Biochemist: The target is a nucleotidyltransferase from Alkalibacillus: MDSSKELRWKQRFDTFEQSFLMLAQYSEEIFEDDLEKAGFIHMFEVALEHGLNTIIDYLDAKNGVEVSSHRQAIKESAQYEFIANEQDWMKALNRQNLTHYIHTKKVIEQLVVDIQGQYYEQLKHFYVTLKEEKAS

The starting binder is a nanobody, numbered sequentially rather than by an antibody scheme: EVQLVESGGGLVQPGGSLTLSCAASGSTDNIDIMAWYRQAPGKKRELVAGILSDGDPLYMDSVKGRFTISRDNAKNSVYLQMNSLRAEDTAVYYCAAIVETGISRTELYWGQGTLVTVSS

Predicted starting complex, target first:
Amino acid sequence: MDSSKELRWKQRFDTFEQSFLMLAQYSEEIFEDDLEKAGFIHMFEVALEHGLNTIIDYLDAKNGVEVSSHRQAIKESAQYEFIANEQDWMKALNRQNLTHYIHTKKVIEQLVVDIQGQYYEQLKHFYVTLKEEKAS
Amino acid sequence: EVQLVESGGGLVQPGGSLTLSCAASGSTDNIDIMAWYRQAPGKKRELVAGILSDGDPLYMDSVKGRFTISRDNAKNSVYLQMNSLRAEDTAVYYCAAIVETGISRTELYWGQGTLVTVSS
Repeated sequence: MDSSKELRWKQRFDTFEQSFLMLAQYSEEIFEDDLEKAGFIHMFEVALEHGLNTIIDYLDAKNGVEVSSHRQAIKESAQYEFIANEQDWMKALNRQNLTHYIHTKKVIEQLVVDIQGQYYEQLKHFYVTLKEEKAS
Repeated sequence: EVQLVESGGGLVQPGGSLTLSCAASGSTDNIDIMAWYRQAPGKKRELVAGILSDGDPLYMDSVKGRFTISRDNAKNSVYLQMNSLRAEDTAVYYCAAIVETGISRTELYWGQGTLVTVSS
């Protein structure tokens, strides 16, 4: 086991934790306007990014797997307990990427609903599972 | 890198139908989203419809109910069935793909376009 790689994914996880806990404050919030919705989506984007980067470093640390994309990171990590639903992670990534190119009100509103109803639970499961592993 | 090739454009009467096809080749494993855009003379290129890798579609209001986007992942192809065509649908139609090209990096690739003309 390479101790520098173990430290790296754990440090990435600490960054994820900060962004996840911020997102978690709004997981059941009802948003009134487009600025609030955009802010919430941004919080999700930051948390998802840090979560995916944690997965990348985790895969490298545990079995030397090097990935070239977030999509590949999800595929390679599907066997681990911290991934509760591979397809939900793929959907989250797809919808995040969609918002970089398509900025309609409909896309924004649907993403808020899907984060609160689906993707947040994936990040929460990831958080709880890896927090326990990091502490052991 | 991804190459996109459109086909199926042509001349059609108002109320008619056309099916556009787009085949992707190259590094197709990292395609997240495929879409159709169009550009009418003198206007900016605009989104028409998109489809995610899981098959979930989205449509602009101007085409909803008339156009259907679909995807065949085994053939790396996307299709646009256009029904009840109107003169305002006249445009060059472009296939587009949003492709993950690295960690935290995506790029938008374009086809060369196929002309659709709706005229009596």

Where does it sit?

Structural biologist: On a mostly helical surface. CDR1 and CDR2 meet the target's Arg71, Asn94, Arg95, Asn97 and Leu98. CDR3 gathers around target Tyr101 and reaches Ile56, Ser68 and Ser69. All structures here, and all verdicts on binding, come from computation rather than measurement.

Biochemist: What does mutating isoleucine 98 to tyrosine in CDR3 do?

Structural biologist: The candidate is predicted to bind far more weakly than the start, our incumbent. Ile98 rests against target Tyr101. A bulky ring may not fit there, though the model finds no reliable pose to inspect.

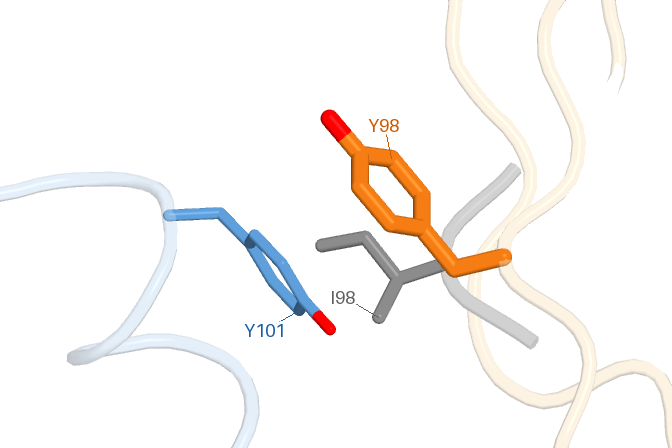
Isoleucine 98 to tyrosine beside target Tyr101, with the old side chain gray, the new one orange and the target blue. These views use one predicted model apiece and draw its polar contacts as dashes; some don't hold up in repeat predictions, and the text doesn't count them.

Biochemist: And glutamate 107 to aspartate, also in CDR3?

Structural biologist: Predicted binding is about the same. Either acid only grazes target Tyr101, so its length seems unimportant. A tie leaves the incumbent in place.

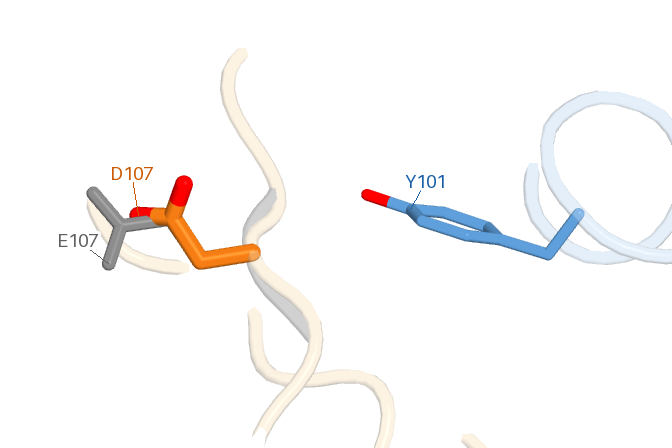
Glutamate 107 to aspartate, with target Tyr101.

Biochemist: What about aspartate 29 to serine in CDR1?

Structural biologist: It comes out level in the prediction. Asp29 hardly reaches target Arg71 and serine makes no lasting contact, so this charge probably contributes little.

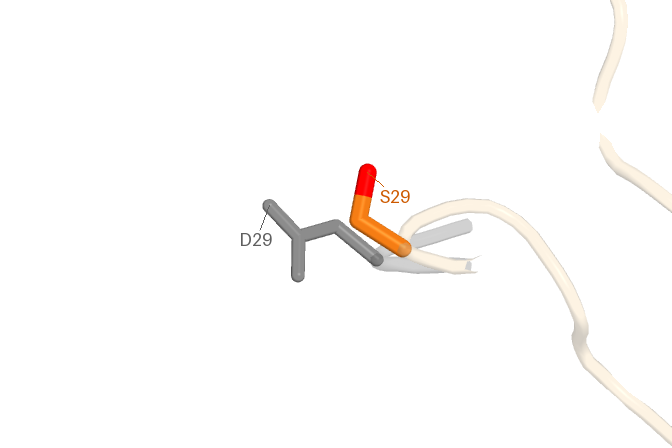
Aspartate 29 to serine, with no target residue close enough to draw.

Biochemist: Serine 53 to threonine, in CDR2?

Structural biologist: The predicted effect is neutral. Serine's hydrogen bond to target Asn94 gives way to a faint contact, suggesting that the bond is dispensable.

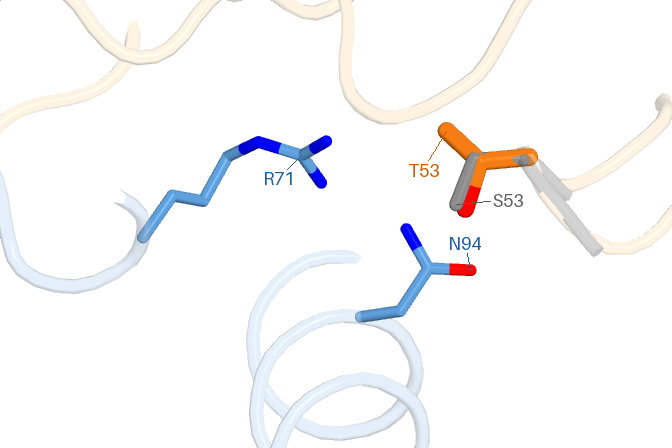
Serine 53 to threonine, near target Arg71 and Asn94.

Biochemist: How does asparagine 30 to tyrosine fare?

Structural biologist: No real change is expected. This CDR1 asparagine brushes target Arg71. Tyrosine also skims Ser68, but apparently buries too little of its ring to matter.

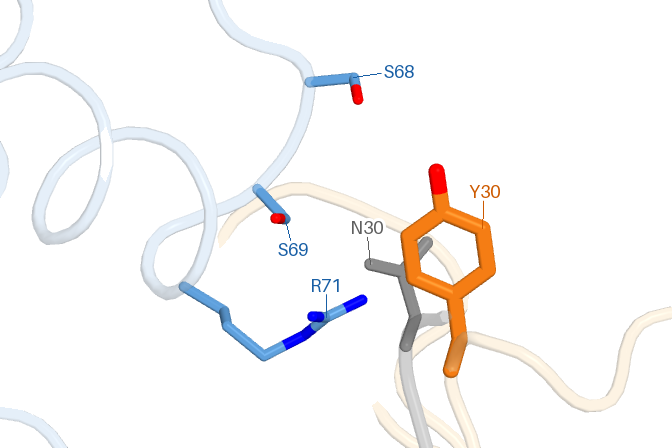
Asparagine 30 to tyrosine, with target Ser68, Ser69 and Arg71.

Biochemist: Back in CDR3, threonine 106 to asparagine?

Structural biologist: That is expected to hurt. Threonine lies against target Tyr101 and hydrogen-bonds to it through both side chain and backbone, whereas asparagine only brushes Tyr101 and Asn97. New contacts, from binder Leu58 to target Val107 and binder Ile103 to target Ser68, seem not to compensate.

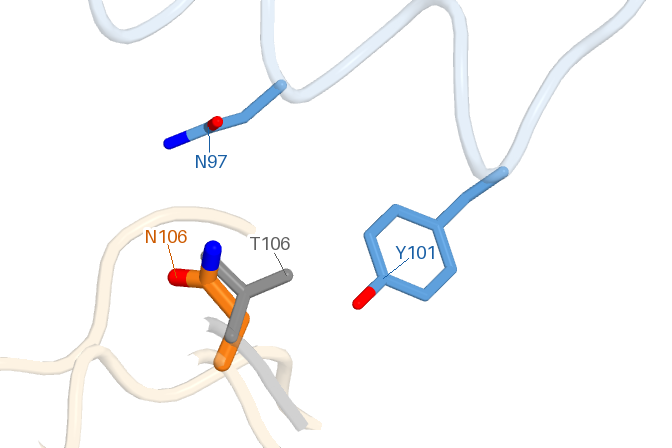
Threonine 106 to asparagine, beside target Asn97 and Tyr101.

Biochemist: And isoleucine 98 to proline?

Structural biologist: It comes out behind in the prediction. Proline still meets target Tyr101, but contacts shift elsewhere: binder Asp32 trades its salt bridge with target Arg71 for one with Arg95 and loses its hydrogen bond to Asn97. Proline's constrained backbone may alter how the nanobody sits.

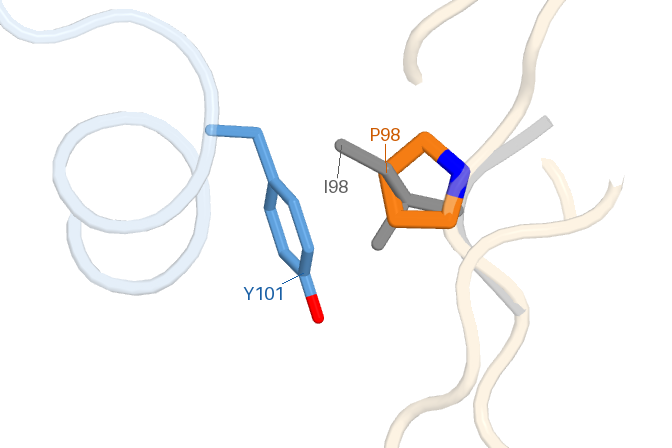
Isoleucine 98 to proline, with target Tyr101.

Biochemist: What happens with leucine 108 to tryptophan?

Structural biologist: The candidate is much less likely to bind, by the model, and cannot be placed with confidence. Leu108 is another CDR3 contact for target Tyr101, and the large indole plausibly crowds that cluster.

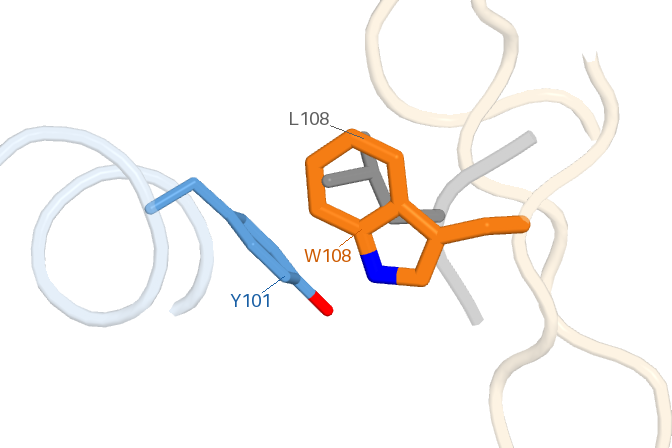
Leucine 108 to tryptophan, next to target Tyr101.

Biochemist: Serine 104 to glycine, in the same loop?

Structural biologist: This is predicted to bind more tightly and becomes the incumbent. Serine's hydrogen bond to target Glu49 disappears, glycine just grazes His70, and binder Leu58 gains packing against target Ile102. Those contacts don't clearly explain the gain; perhaps glycine lets the loop settle with less strain.

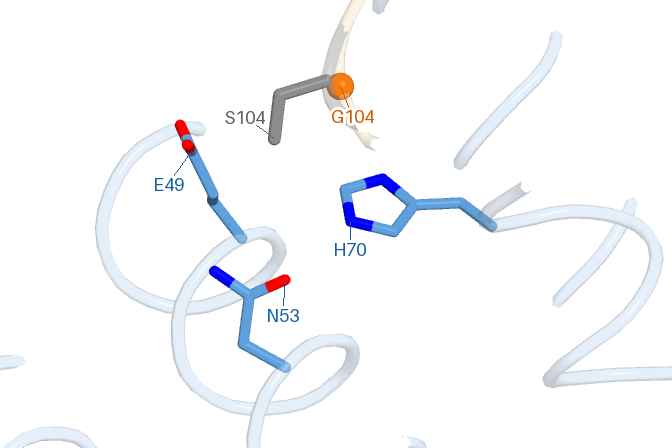
Serine 104 to glycine, with target Glu49, Asn53 and His70.

Biochemist: On that background, aspartate 54 to glutamate in CDR2?

Structural biologist: The predicted effect is negative. The longer acid lies against target Met90 instead of forming a salt bridge with Arg95. Binder Ser53 gains a hydrogen bond to target Arg71, but binder Leu58 leaves target Ile102. In this setting, the extra carbon seems to misplace the charge.

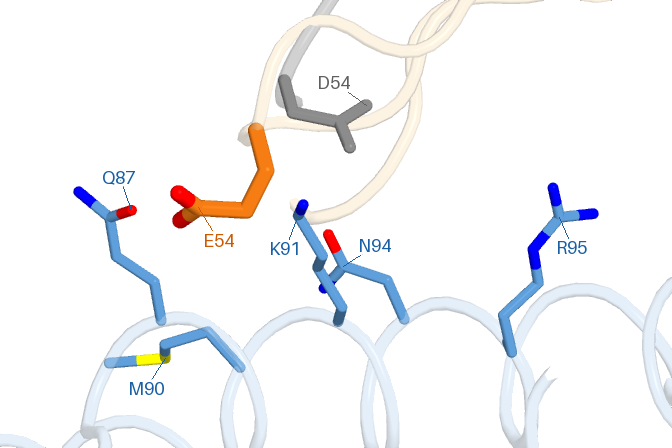
Aspartate 54 to glutamate, near target Met90, Lys91 and Arg95.

Biochemist: What about isoleucine 33 to leucine together with leucine 108 to tyrosine?

Structural biologist: The pair falls far behind in the prediction, with no dependable pose. Ile33 in CDR1 contacts target Leu98, and binder Leu108 contacts target Tyr101. Trouble with a ring at 108 would echo the tryptophan result, but either mutation could be responsible.

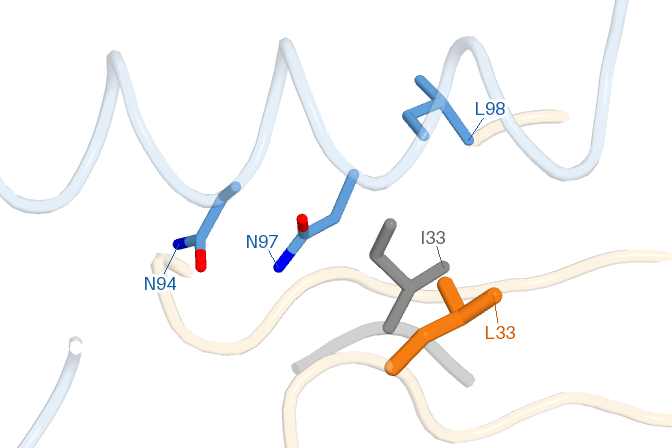
Isoleucine 33 to leucine, with target Asn94, Asn97 and Leu98.

Biochemist: Isoleucine 103 to histidine?

Structural biologist: Binding is predicted to be much weaker. This CDR3 isoleucine nestles among target Ile56, Ser68, Ser69 and His70, with a hydrogen bond between its backbone and Ser68's. Histidine keeps only glancing contacts with target Glu49 and His70. A flat, polar ring probably cannot replace the branched hydrocarbon there.

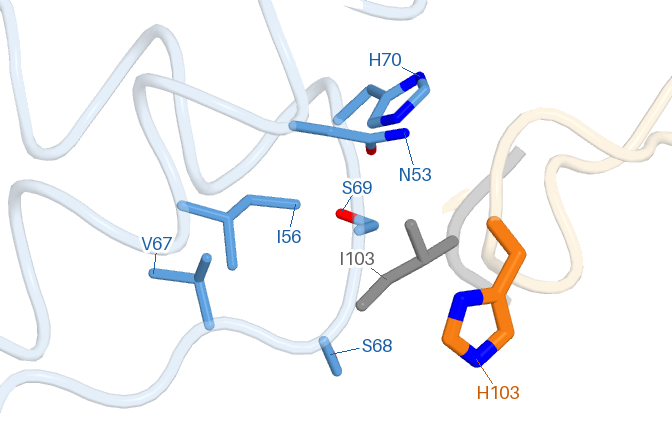
Isoleucine 103 to histidine, among target Ile56, Ser68, Ser69 and His70.

Biochemist: And isoleucine 31 to tryptophan with glutamate 100 to tyrosine?

Structural biologist: Together they are expected to hurt badly, and no trustworthy pose emerges. Ile31 in CDR1 scarcely meets target Arg71, while Glu100 in CDR3 hydrogen-bonds to the backbone of target His70 and Arg71. Losing that carboxylate is a plausible cause, but so is the tryptophan's bulk.

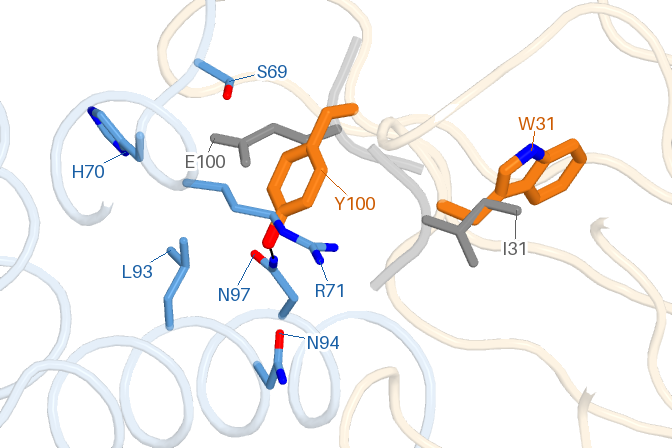
Isoleucine 31 to tryptophan and glutamate 100 to tyrosine, near target Ser69, His70, Arg71 and Asn97.

Biochemist: How about aspartate 29 to proline?

Structural biologist: Predicted binding holds steady. Like serine, proline gives up only a marginal contact with target Arg71.

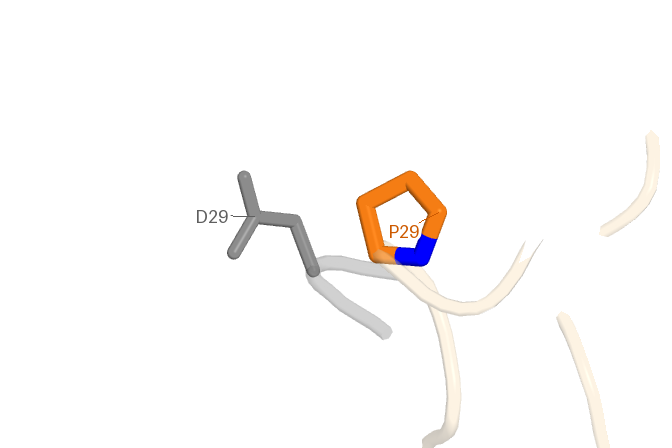
Aspartate 29 to proline, with no target residue within drawing distance.

Biochemist: Aspartate 32 to isoleucine, in CDR1?

Structural biologist: The model calls it roughly a tie. Aspartate has a salt bridge to target Arg71 and hydrogen bonds to Asn94 and Asn97; isoleucine simply leans on both asparagines. Packing, and avoiding the cost of stripping water from a charge, may offset the lost bonds.

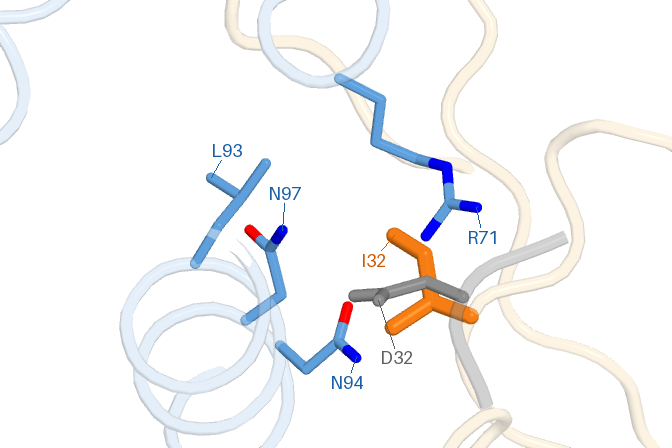
Aspartate 32 to isoleucine, with target Arg71, Asn94 and Asn97.

Biochemist: Leucine 52 to phenylalanine, in CDR2?

Structural biologist: It comes out ahead in the prediction and joins Gly104 in the incumbent. Both side chains lie against target Asn94, Arg95 and Leu98, but the ring may cover them more fully. Binder Asp54 and Thr106 gain packing on target Lys91 and Asn97 respectively, although other contacts lapse, including binder Asp32's hydrogen bond to target Asn94.

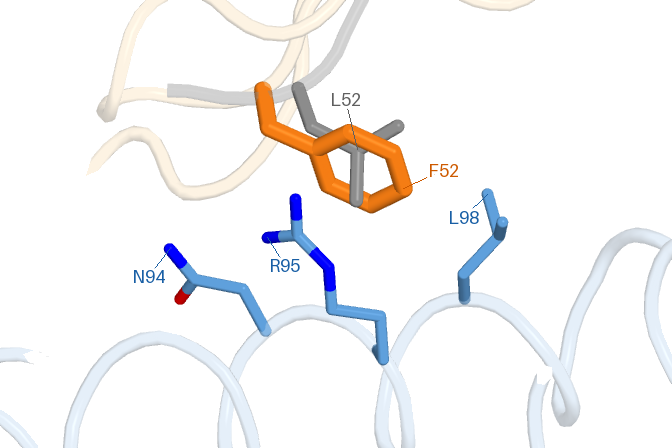
Leucine 52 to phenylalanine, beside target Asn94, Arg95 and Leu98.

Biochemist: Then phenylalanine 52 to histidine, with glycine 102 to serine?

Structural biologist: That candidate is far less likely to bind, by the model, and its placement is uncertain. Histidine puts a more polar ring at the position facing target Leu98, while serine may restrict CDR3 where Gly102 skims target Ser68 and Ser69. Their effects can't be separated.

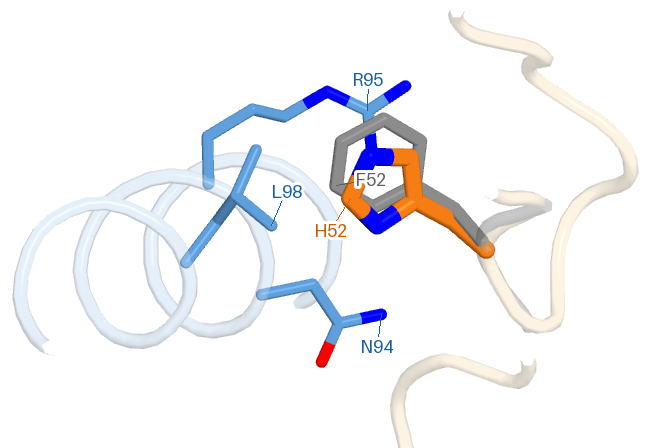
Phenylalanine 52 to histidine, laid onto the earlier design's pose, with target Asn94, Arg95 and Leu98.

Biochemist: What about aspartate 32 to serine with aspartate 54 to glutamate?

Structural biologist: The predicted effect is positive, and both are kept. Ser32 gives up the salt bridge but hydrogen-bonds to target Arg71, Asn94 and Asn97. Glu54 retains the contact with target Lys91 and the salt bridge to Arg95, adding a hydrogen bond to Asn94. Binder Ile98 and Glu100 also gain contacts with target Asn97. Glu54 alone is unfavorable on the earlier background, so its fit may depend on Ser32 or Phe52, but neither new mutation can claim the credit alone.

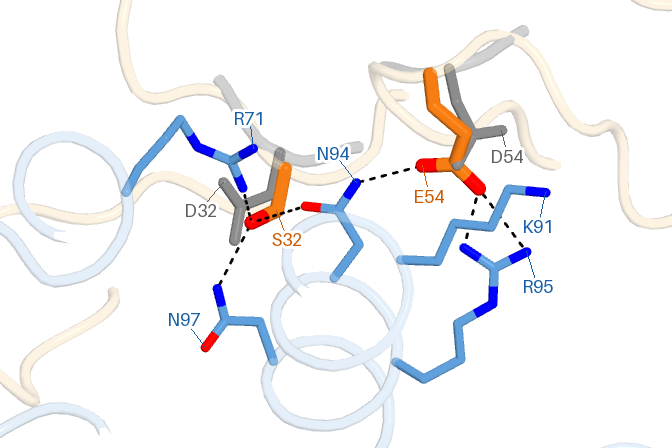
Aspartate 32 to serine and aspartate 54 to glutamate, with target Arg71, Lys91, Asn94, Arg95 and Asn97.

Biochemist: Which design is best overall?

Structural biologist: The one carrying Ser32, Phe52, Glu54 and Gly104, predicted to bind far more tightly than the start: EVQLVESGGGLVQPGGSLTLSCAASGSTDNISIMAWYRQAPGKKRELVAGIFSEGDPLYMDSVKGRFTISRDNAKNSVYLQMNSLRAEDTAVYYCAAIVETGIGRTELYWGQGTLVTVSS

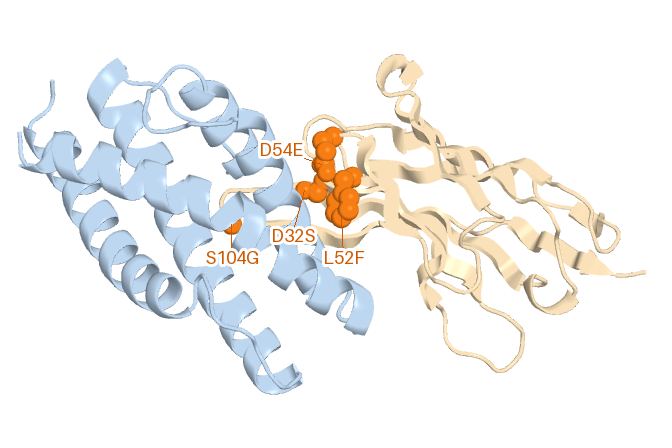
The final complex, with the target pale blue, the binder pale orange and side chains that differ from the start as orange spheres.

Biochemist: So what does this target want from a binder?

Structural biologist: In CDR3, the predictions favor Ile98, Thr106 and Leu108 around target Tyr101, combining aliphatic packing with hydrogen bonds. They also favor a branched hydrophobe at 103 against target Ile56 and the Ser68 loop, glycine at 104, and possibly an acid at 100 facing target Arg71.

Along the target's Asn94 helix, they favor phenylalanine at binder position 52 and an acid at 54 that reaches target Arg95, with glutamate doing well alongside a small, hydrogen-bonding serine at 32. Position 32 needs no charge, and binder positions 29, 30, 53 and 107 tolerate the mutations tried.

They argue against large aromatics at 98 or 108, proline at 98, histidine at 103 and asparagine at 106. An added ring appears most useful where it extends existing packing without crowding it.